A tyrosine sat in one beta strand of the target, a DUF695 domain-containing protein from Flavobacterium, with acidic residues just before it and a phenylalanine just after. Against this target, a 63-residue minibinder was altered round by round. Every structure and every effect on binding described here was a computational prediction, not a measurement.

Target sequence: MWFSKKHREPINPFSYHESGFSFNEEHINWNDIRRVIAFKEDLITVDCIYITIELETDEYFSIHEDTPWYDEFMKKLEENIQISQTWFSDVAFPPFERNETVIYDKSKITFNQ

Starting binder: DEEREEILAILPAAFRAARALGDGDVQAVILRPRPSDDGDDDFEIIFSYNKDPSRVATFYRRQ

Applied to the starting design in round 1, R4E+F15W+L31E+K51R was predicted to disfavor binding. The changes fell in the binder's first helix, its first strand and a loop. Neither version could be placed reliably on the target, so no contact explained the result.

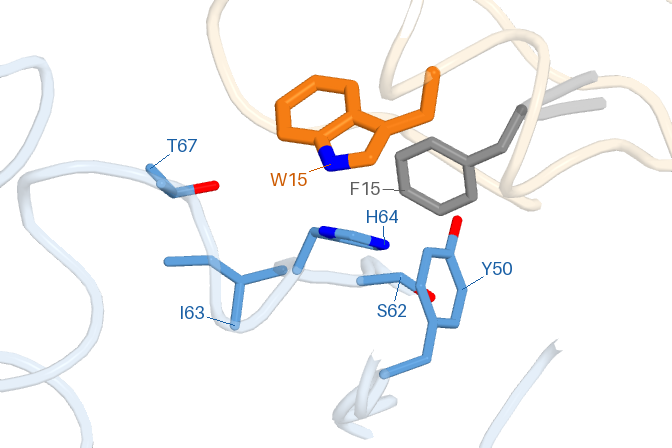
F15W is shown with the old side chain in gray, the new one in orange, and target Tyr50, Ser62, Ile63 and His64 in blue. Each close-up shows one of several predicted models, with close polar atoms joined by dashes; the discussion ignores those that don't recur across predictions.

In round 2, L11Q+I30K rendered the modelled binder less sticky toward the target. Hydrophobic side chains in the helix and first strand became polar and charged, respectively, but the binder's placement remained too uncertain to interpret.

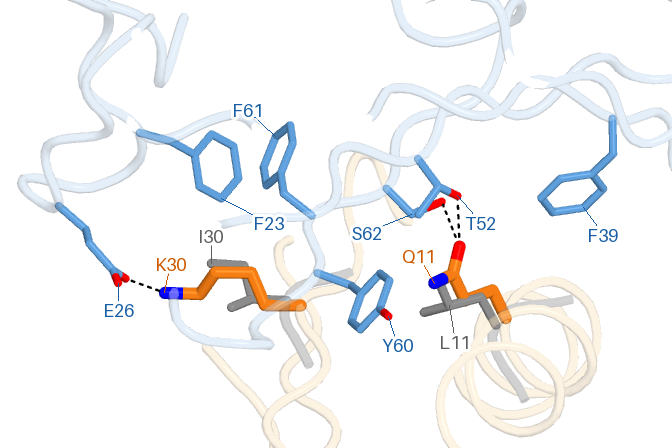
L11Q+I30K is shown with target Phe23, Phe39, Tyr60 and Phe61.

The E3Q+L8F+S48E variant of round 3 was expected to lose affinity. These changes to the helix and second strand again left the binding geometry unresolved, and the starting design was retained.

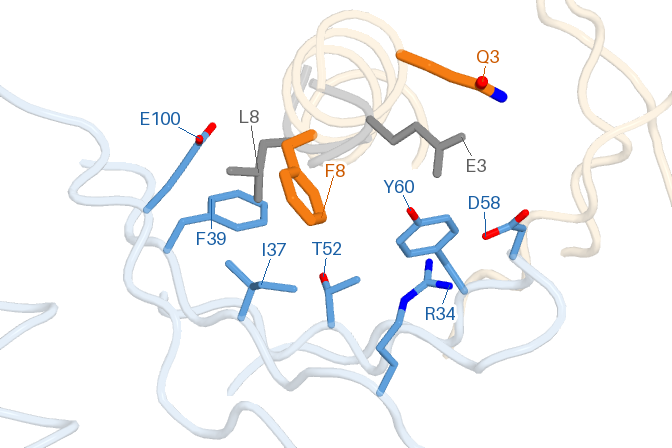
L8F and E3Q appear with target Ile37, Phe39, Thr52 and Tyr60.

Applied to the starting design in round 4, L11V+I30T was predicted to favor binding. A credible complex now emerged, with binder Val11 in the helix resting against target Phe39, Tyr50 and Ser62, while binder Thr30 only grazed target Tyr60 and Phe61. Smaller side chains may have let the two surfaces approach, although neither change was tested alone. Both were carried forward.

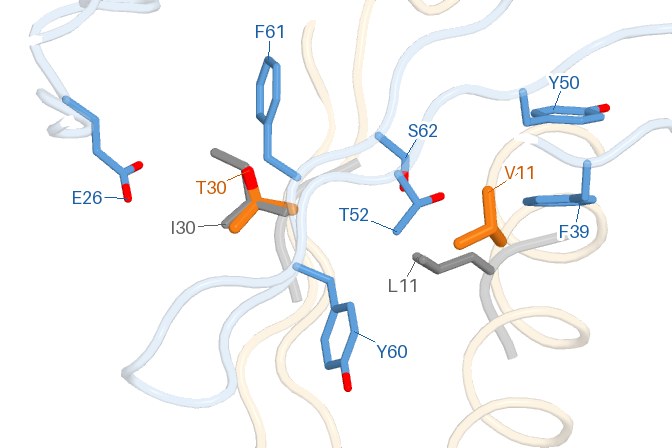
L11V+I30T is shown with target Phe39, Tyr50, Tyr60, Phe61 and Ser62.

In round 5, F15H+D25N made the binder less sticky in the prediction. Binder Phe15 had lain against target Tyr50, Ser62, Ile63 and His64, whereas binder Asp25, in a loop, had no lasting partner. The variant lost its well-defined placement, perhaps because histidine offered less nonpolar surface, and was dropped.

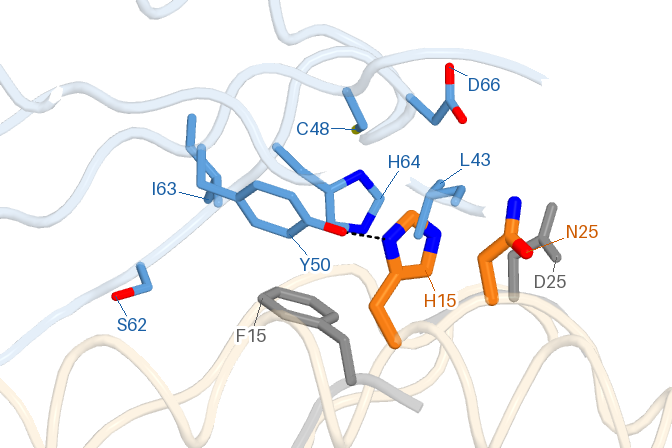
F15H+D25N appears with target Tyr50, Ser62, His64 and Asp66.

The P12R+Q27A+L31V+K51D variant of round 6 was expected to gain affinity. Like the proline before it, binder Arg12 touched target Phe39 and Glu41, but it added salt bridges to target Glu41 and Glu100. Removing proline may also have steadied the helix. Binder Ala27 and Val31 preserved backbone hydrogen bonds to target Thr67 and Tyr60, respectively, and loop position 51 stayed unengaged. Elsewhere, binder Arg19 reached target Leu43 and Tyr50 as Val11 lost some packing. All four changes were kept, their separate contributions unknown.

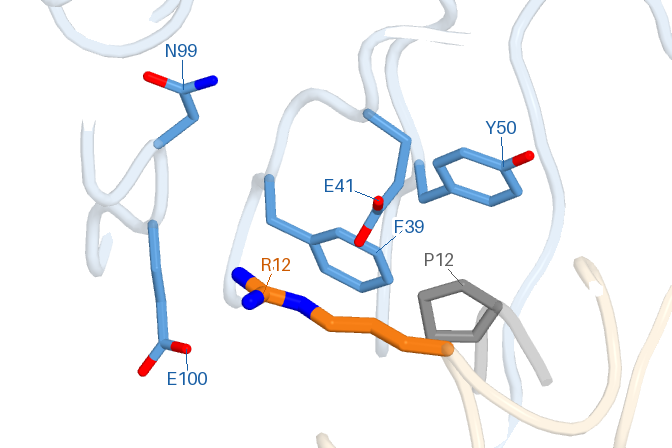
P12R is shown with target Phe39, Glu41 and Glu100.

Applied to the best design so far in round 7, F15H+D37E was computed to be roughly binding-neutral. Binder His15 still met target Tyr50 and Ser62, giving up target His64 but forming a hydrogen bond to Ser62, plausibly an even trade. Binder loop position 37 had no stable contact either way. The pair was not adopted.

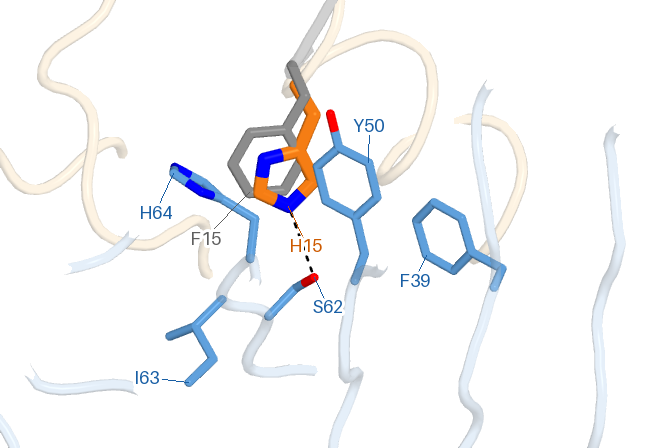
F15H appears with target Tyr50, Ser62 and His64.

In round 8, I7Q+L8E+V29L+P53R left the modelled binder less sticky. Binder Pro53 had nestled against target Pro13 and Trp69, with a backbone hydrogen bond to target Asn24, and arginine kept none of this. Binder position 8 left target Thr52 for Phe39 and Glu100, bringing acid near acid, while positions 7 and 29 held their partners. Either the lost loop contacts or the new charge could have been responsible, and the set was discarded.

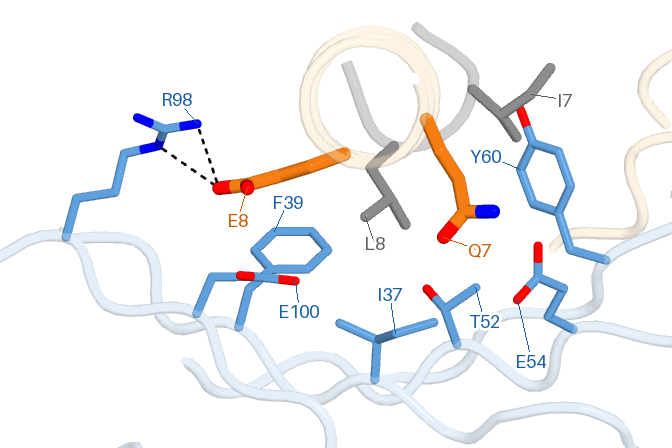
L8E and I7Q are shown with target Phe39, Thr52, Tyr60 and Glu100.

The F15Y+A27Y+P33Y+D51Y variant of round 9 was predicted to lose affinity. Binder Tyr27 spread across target Pro13, Phe14, Phe23, Thr67 and Trp69, binder Tyr51 reached target Arg8 and Pro10, and binder Tyr15 hydrogen-bonded to the backbone of target Ser62. However, binder position 33 slipped almost clear of target Asp58, and binder Arg12 let go of target Glu41. The added rings may have disturbed the existing fit, and none was retained.

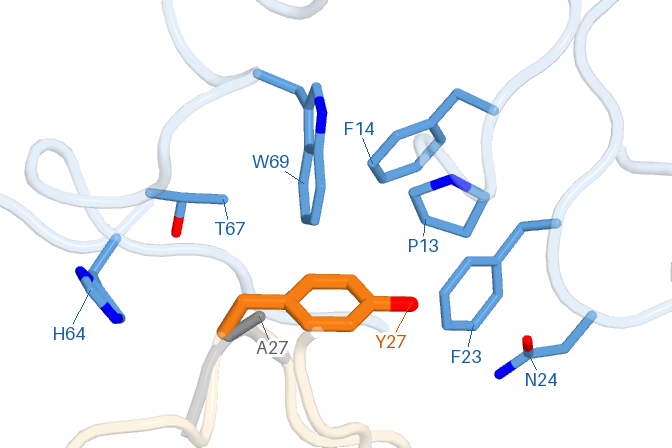
A27Y appears with target Pro13, Phe14, Phe23, Thr67 and Trp69.

Applied to the best design so far in round 10, R12Q+F15D+R32F+P33E was predicted to disfavor binding strongly. No dependable complex remained. The set removed the ring of binder Phe15 and the positive charges of Arg12 and Arg32, the latter a strand residue that had formed salt bridges with target Glu26 and Glu59. It also put an acid where binder Pro33 had met target Asp58. So negative a shift probably suited this acidic surface poorly, and the variant was rejected.

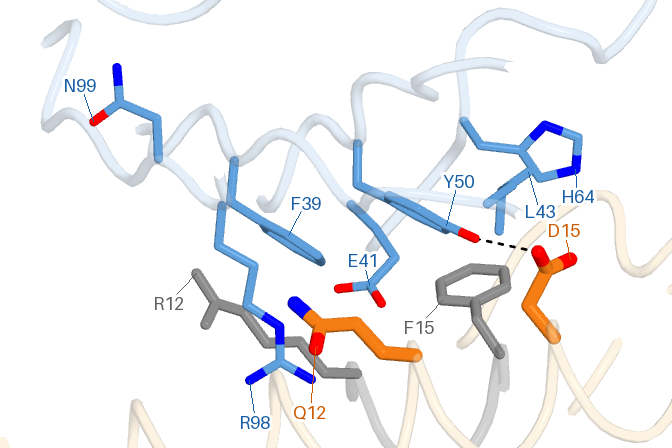
R12Q and F15D are shown with target Phe39, Glu41, Tyr50 and His64.

In round 11, S36D+D42V rendered the binder stickier in the model. Neither strand position engaged the target consistently before or after, and binder Arg12 even lost its salt bridge to target Glu41. The contacts did not explain the gain, but both changes were carried forward.

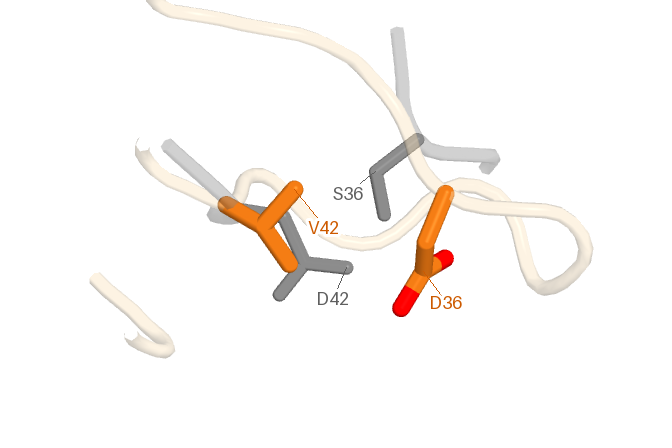
S36D+D42V is shown with the old binder laid onto the new pose and no target residue near enough to draw.

The S48T+N50A+R55Q variant of round 12 was expected to gain affinity. Binder Thr48, in the second strand, stayed against target Phe23, with an extra methyl group that could suit an aromatic neighbor. Binder loop position 50 shifted from target Trp69 to Pro68, and binder Pro53 picked up target Trp69 while leaving Ile11. Position 55 remained free. The loop may have seated better, and the three changes were kept together.

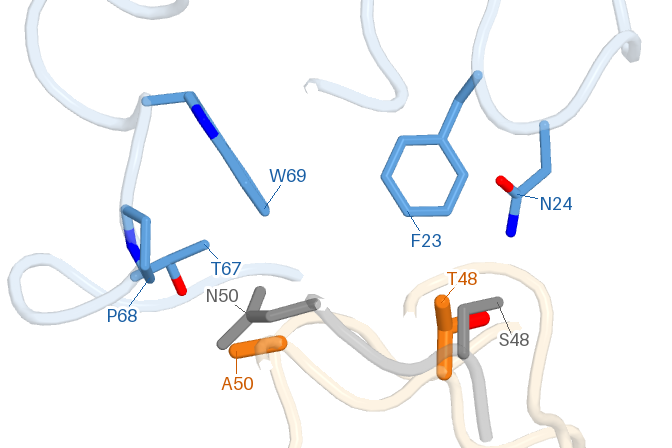
N50A and S48T appear with target Phe23, Pro68 and Trp69.

Applied to the best design so far in round 13, V11L+T30I+V31L+A50N was computed to disfavor binding. Each larger binder side chain added packing: Leu11 on target Phe39 and Thr52, Ile30 on target Phe61, Leu31 on target Tyr60, and Asn50 on target Trp69. Yet binder Leu8, Phe15 and Pro53 parted from target Thr52, Ile63 and Pro13, respectively, suggesting that the extra bulk shifted other parts of the interface. The smaller residues stayed.

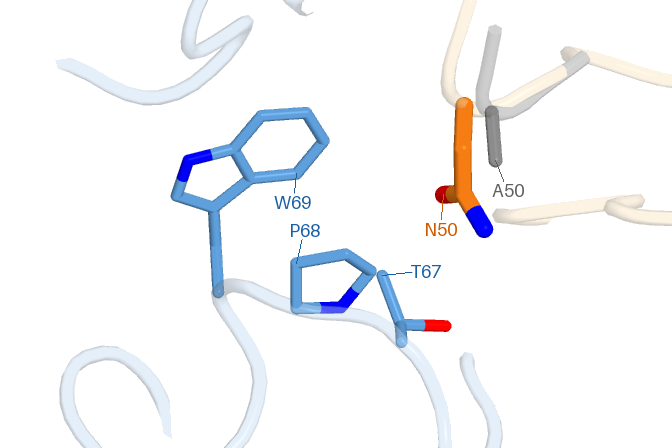
A50N is shown with target Thr67, Pro68 and Trp69.

In round 14, E5R+F15H made the modelled binder less sticky. Binder Glu5 had sat near the like charge of target Glu100, but arginine found no steady partner in its place. Binder His15 again exchanged target His64 for a hydrogen bond to Ser62, and packing thinned at binder Arg4, Leu8 and Val11. Because histidine had been tolerated in round 7, it could not simply take the blame. Neither change was kept.

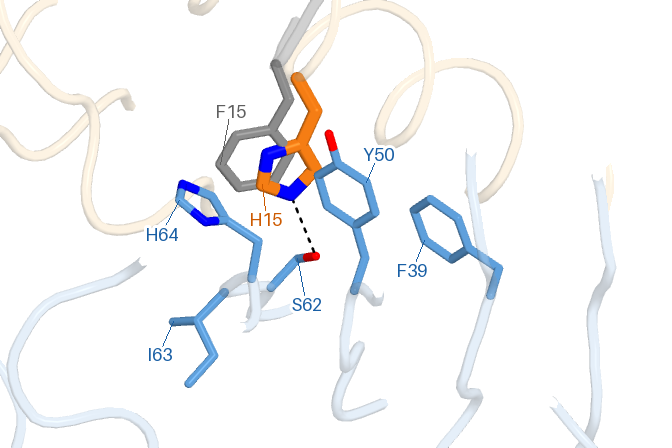
F15H appears with target Tyr50, Ser62, Ile63 and His64.

The L8F+P53L variant of round 15 was predicted to lose affinity. Binder Phe8 gained target Ile37, but binder Arg4 lost that contact and came near the like charge of target Arg34. Binder Leu53 covered target Ile11, Pro13 and Trp69 without the backbone hydrogen bond to Asn24, which proline's rigidity may have supported. The pair was set aside.

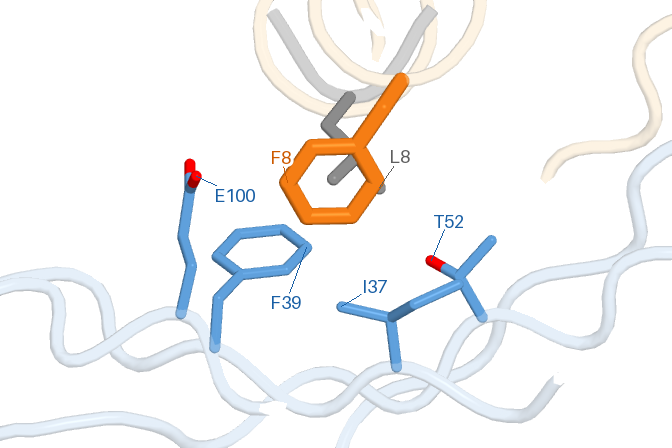
L8F is shown with target Ile37, Phe39, Thr52 and Glu100.

Applied to the best design so far in round 16, V29T+A50F was predicted to disfavor binding sharply. Binder Thr29 preserved the backbone pairing with target Ser62, and binder Phe50 touched target Thr67 as well as Pro68. Meanwhile, binder Pro53 lost target Pro13 and Asn24, and binder Phe15 lost target Ile63. The large ring may have displaced the loop, or the polar threonine may have unsettled the binder's own packing. Both were discarded.

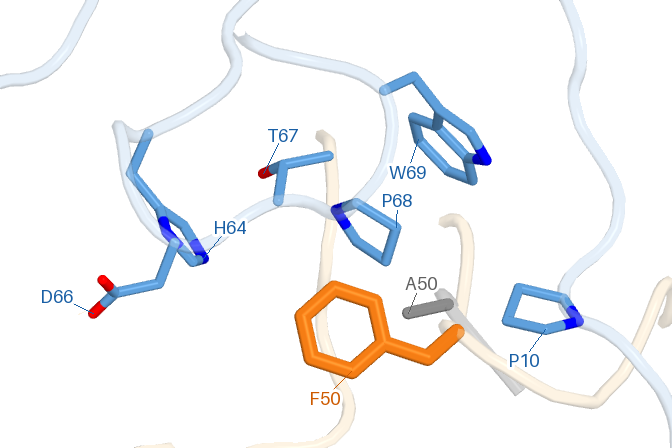
A50F appears with target Thr67, Pro68 and Trp69.

In round 17, R16K+R19H+A28V+P33L rendered the binder less sticky in the prediction. In the helix, binder Lys16 maintained the salt bridge to target Glu41, but His19 lacked arginine's hydrogen bond to target Tyr50, perhaps for want of reach. In the strand, binder Val28 added target Ile63 to its contacts with Phe23 and Phe61, while binder Leu33 came away from target Asp58. The set was not adopted.

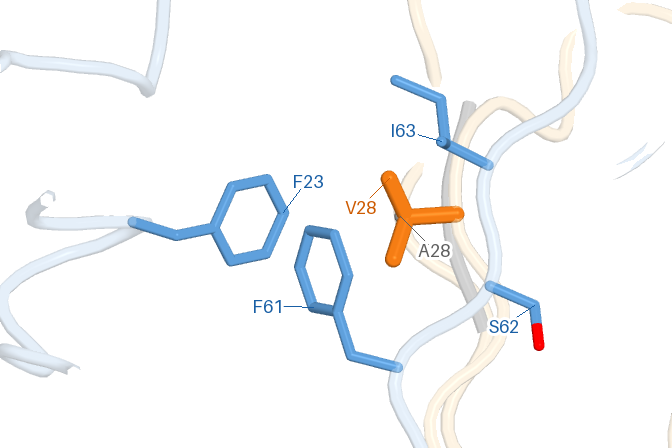
A28V is shown with target Phe23, Phe61, Ser62 and Ile63.

The best design overall was therefore that of round 12, which included the changes from rounds 4, 6 and 11. It was predicted to bind far better than the start, with a confidently modelled interface.

Final binder: DEEREEILAIVRAAFRAARALGDGDVAAVTVRPRPDDDGDDVFEIIFTYADDPSQVATFYRRQ

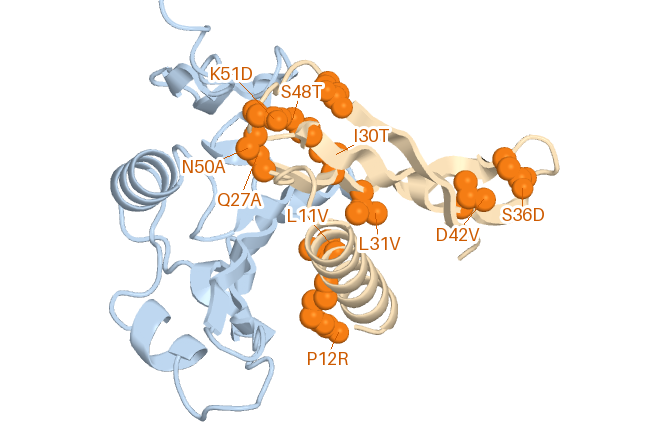
The whole final complex is shown with the target in pale blue, the binder in pale orange, and side chains that differ from the start as orange spheres.

The predictions favored a binder that paired a strand with the target's own, joining the backbones of binder Val29 and Val31 to target Ser62 and Tyr60. Compact side chains at binder positions 27 to 31 suited this arrangement, followed by a positive Arg32 facing target Glu26 and Glu59, and Pro33 against target Asp58.

Along the binder's helix, they favored modest aliphatic residues at positions 7, 8 and 11, and phenylalanine at 15 against target Tyr50 and His64, with histidine at best an equal substitute. Long basic side chains completed that face: binder Arg12 on target Phe39, binder Arg16 at target Glu41, and binder Arg19 at target Leu43 and Tyr50. Beyond the helix, small binder residues at 48 and 50 met target Phe23 and Pro68, and binder Pro53 fitted against target Pro13, Asn24 and Trp69.

The predictions disfavored variants that put acids at binder positions 8 or 15, removed the arginines at 12 and 32, replaced Pro53, or enlarged the small interface residues. Because the changes came in groups, each preference remained an inference, but bulkier side chains repeatedly added local contacts while predicted binding fell.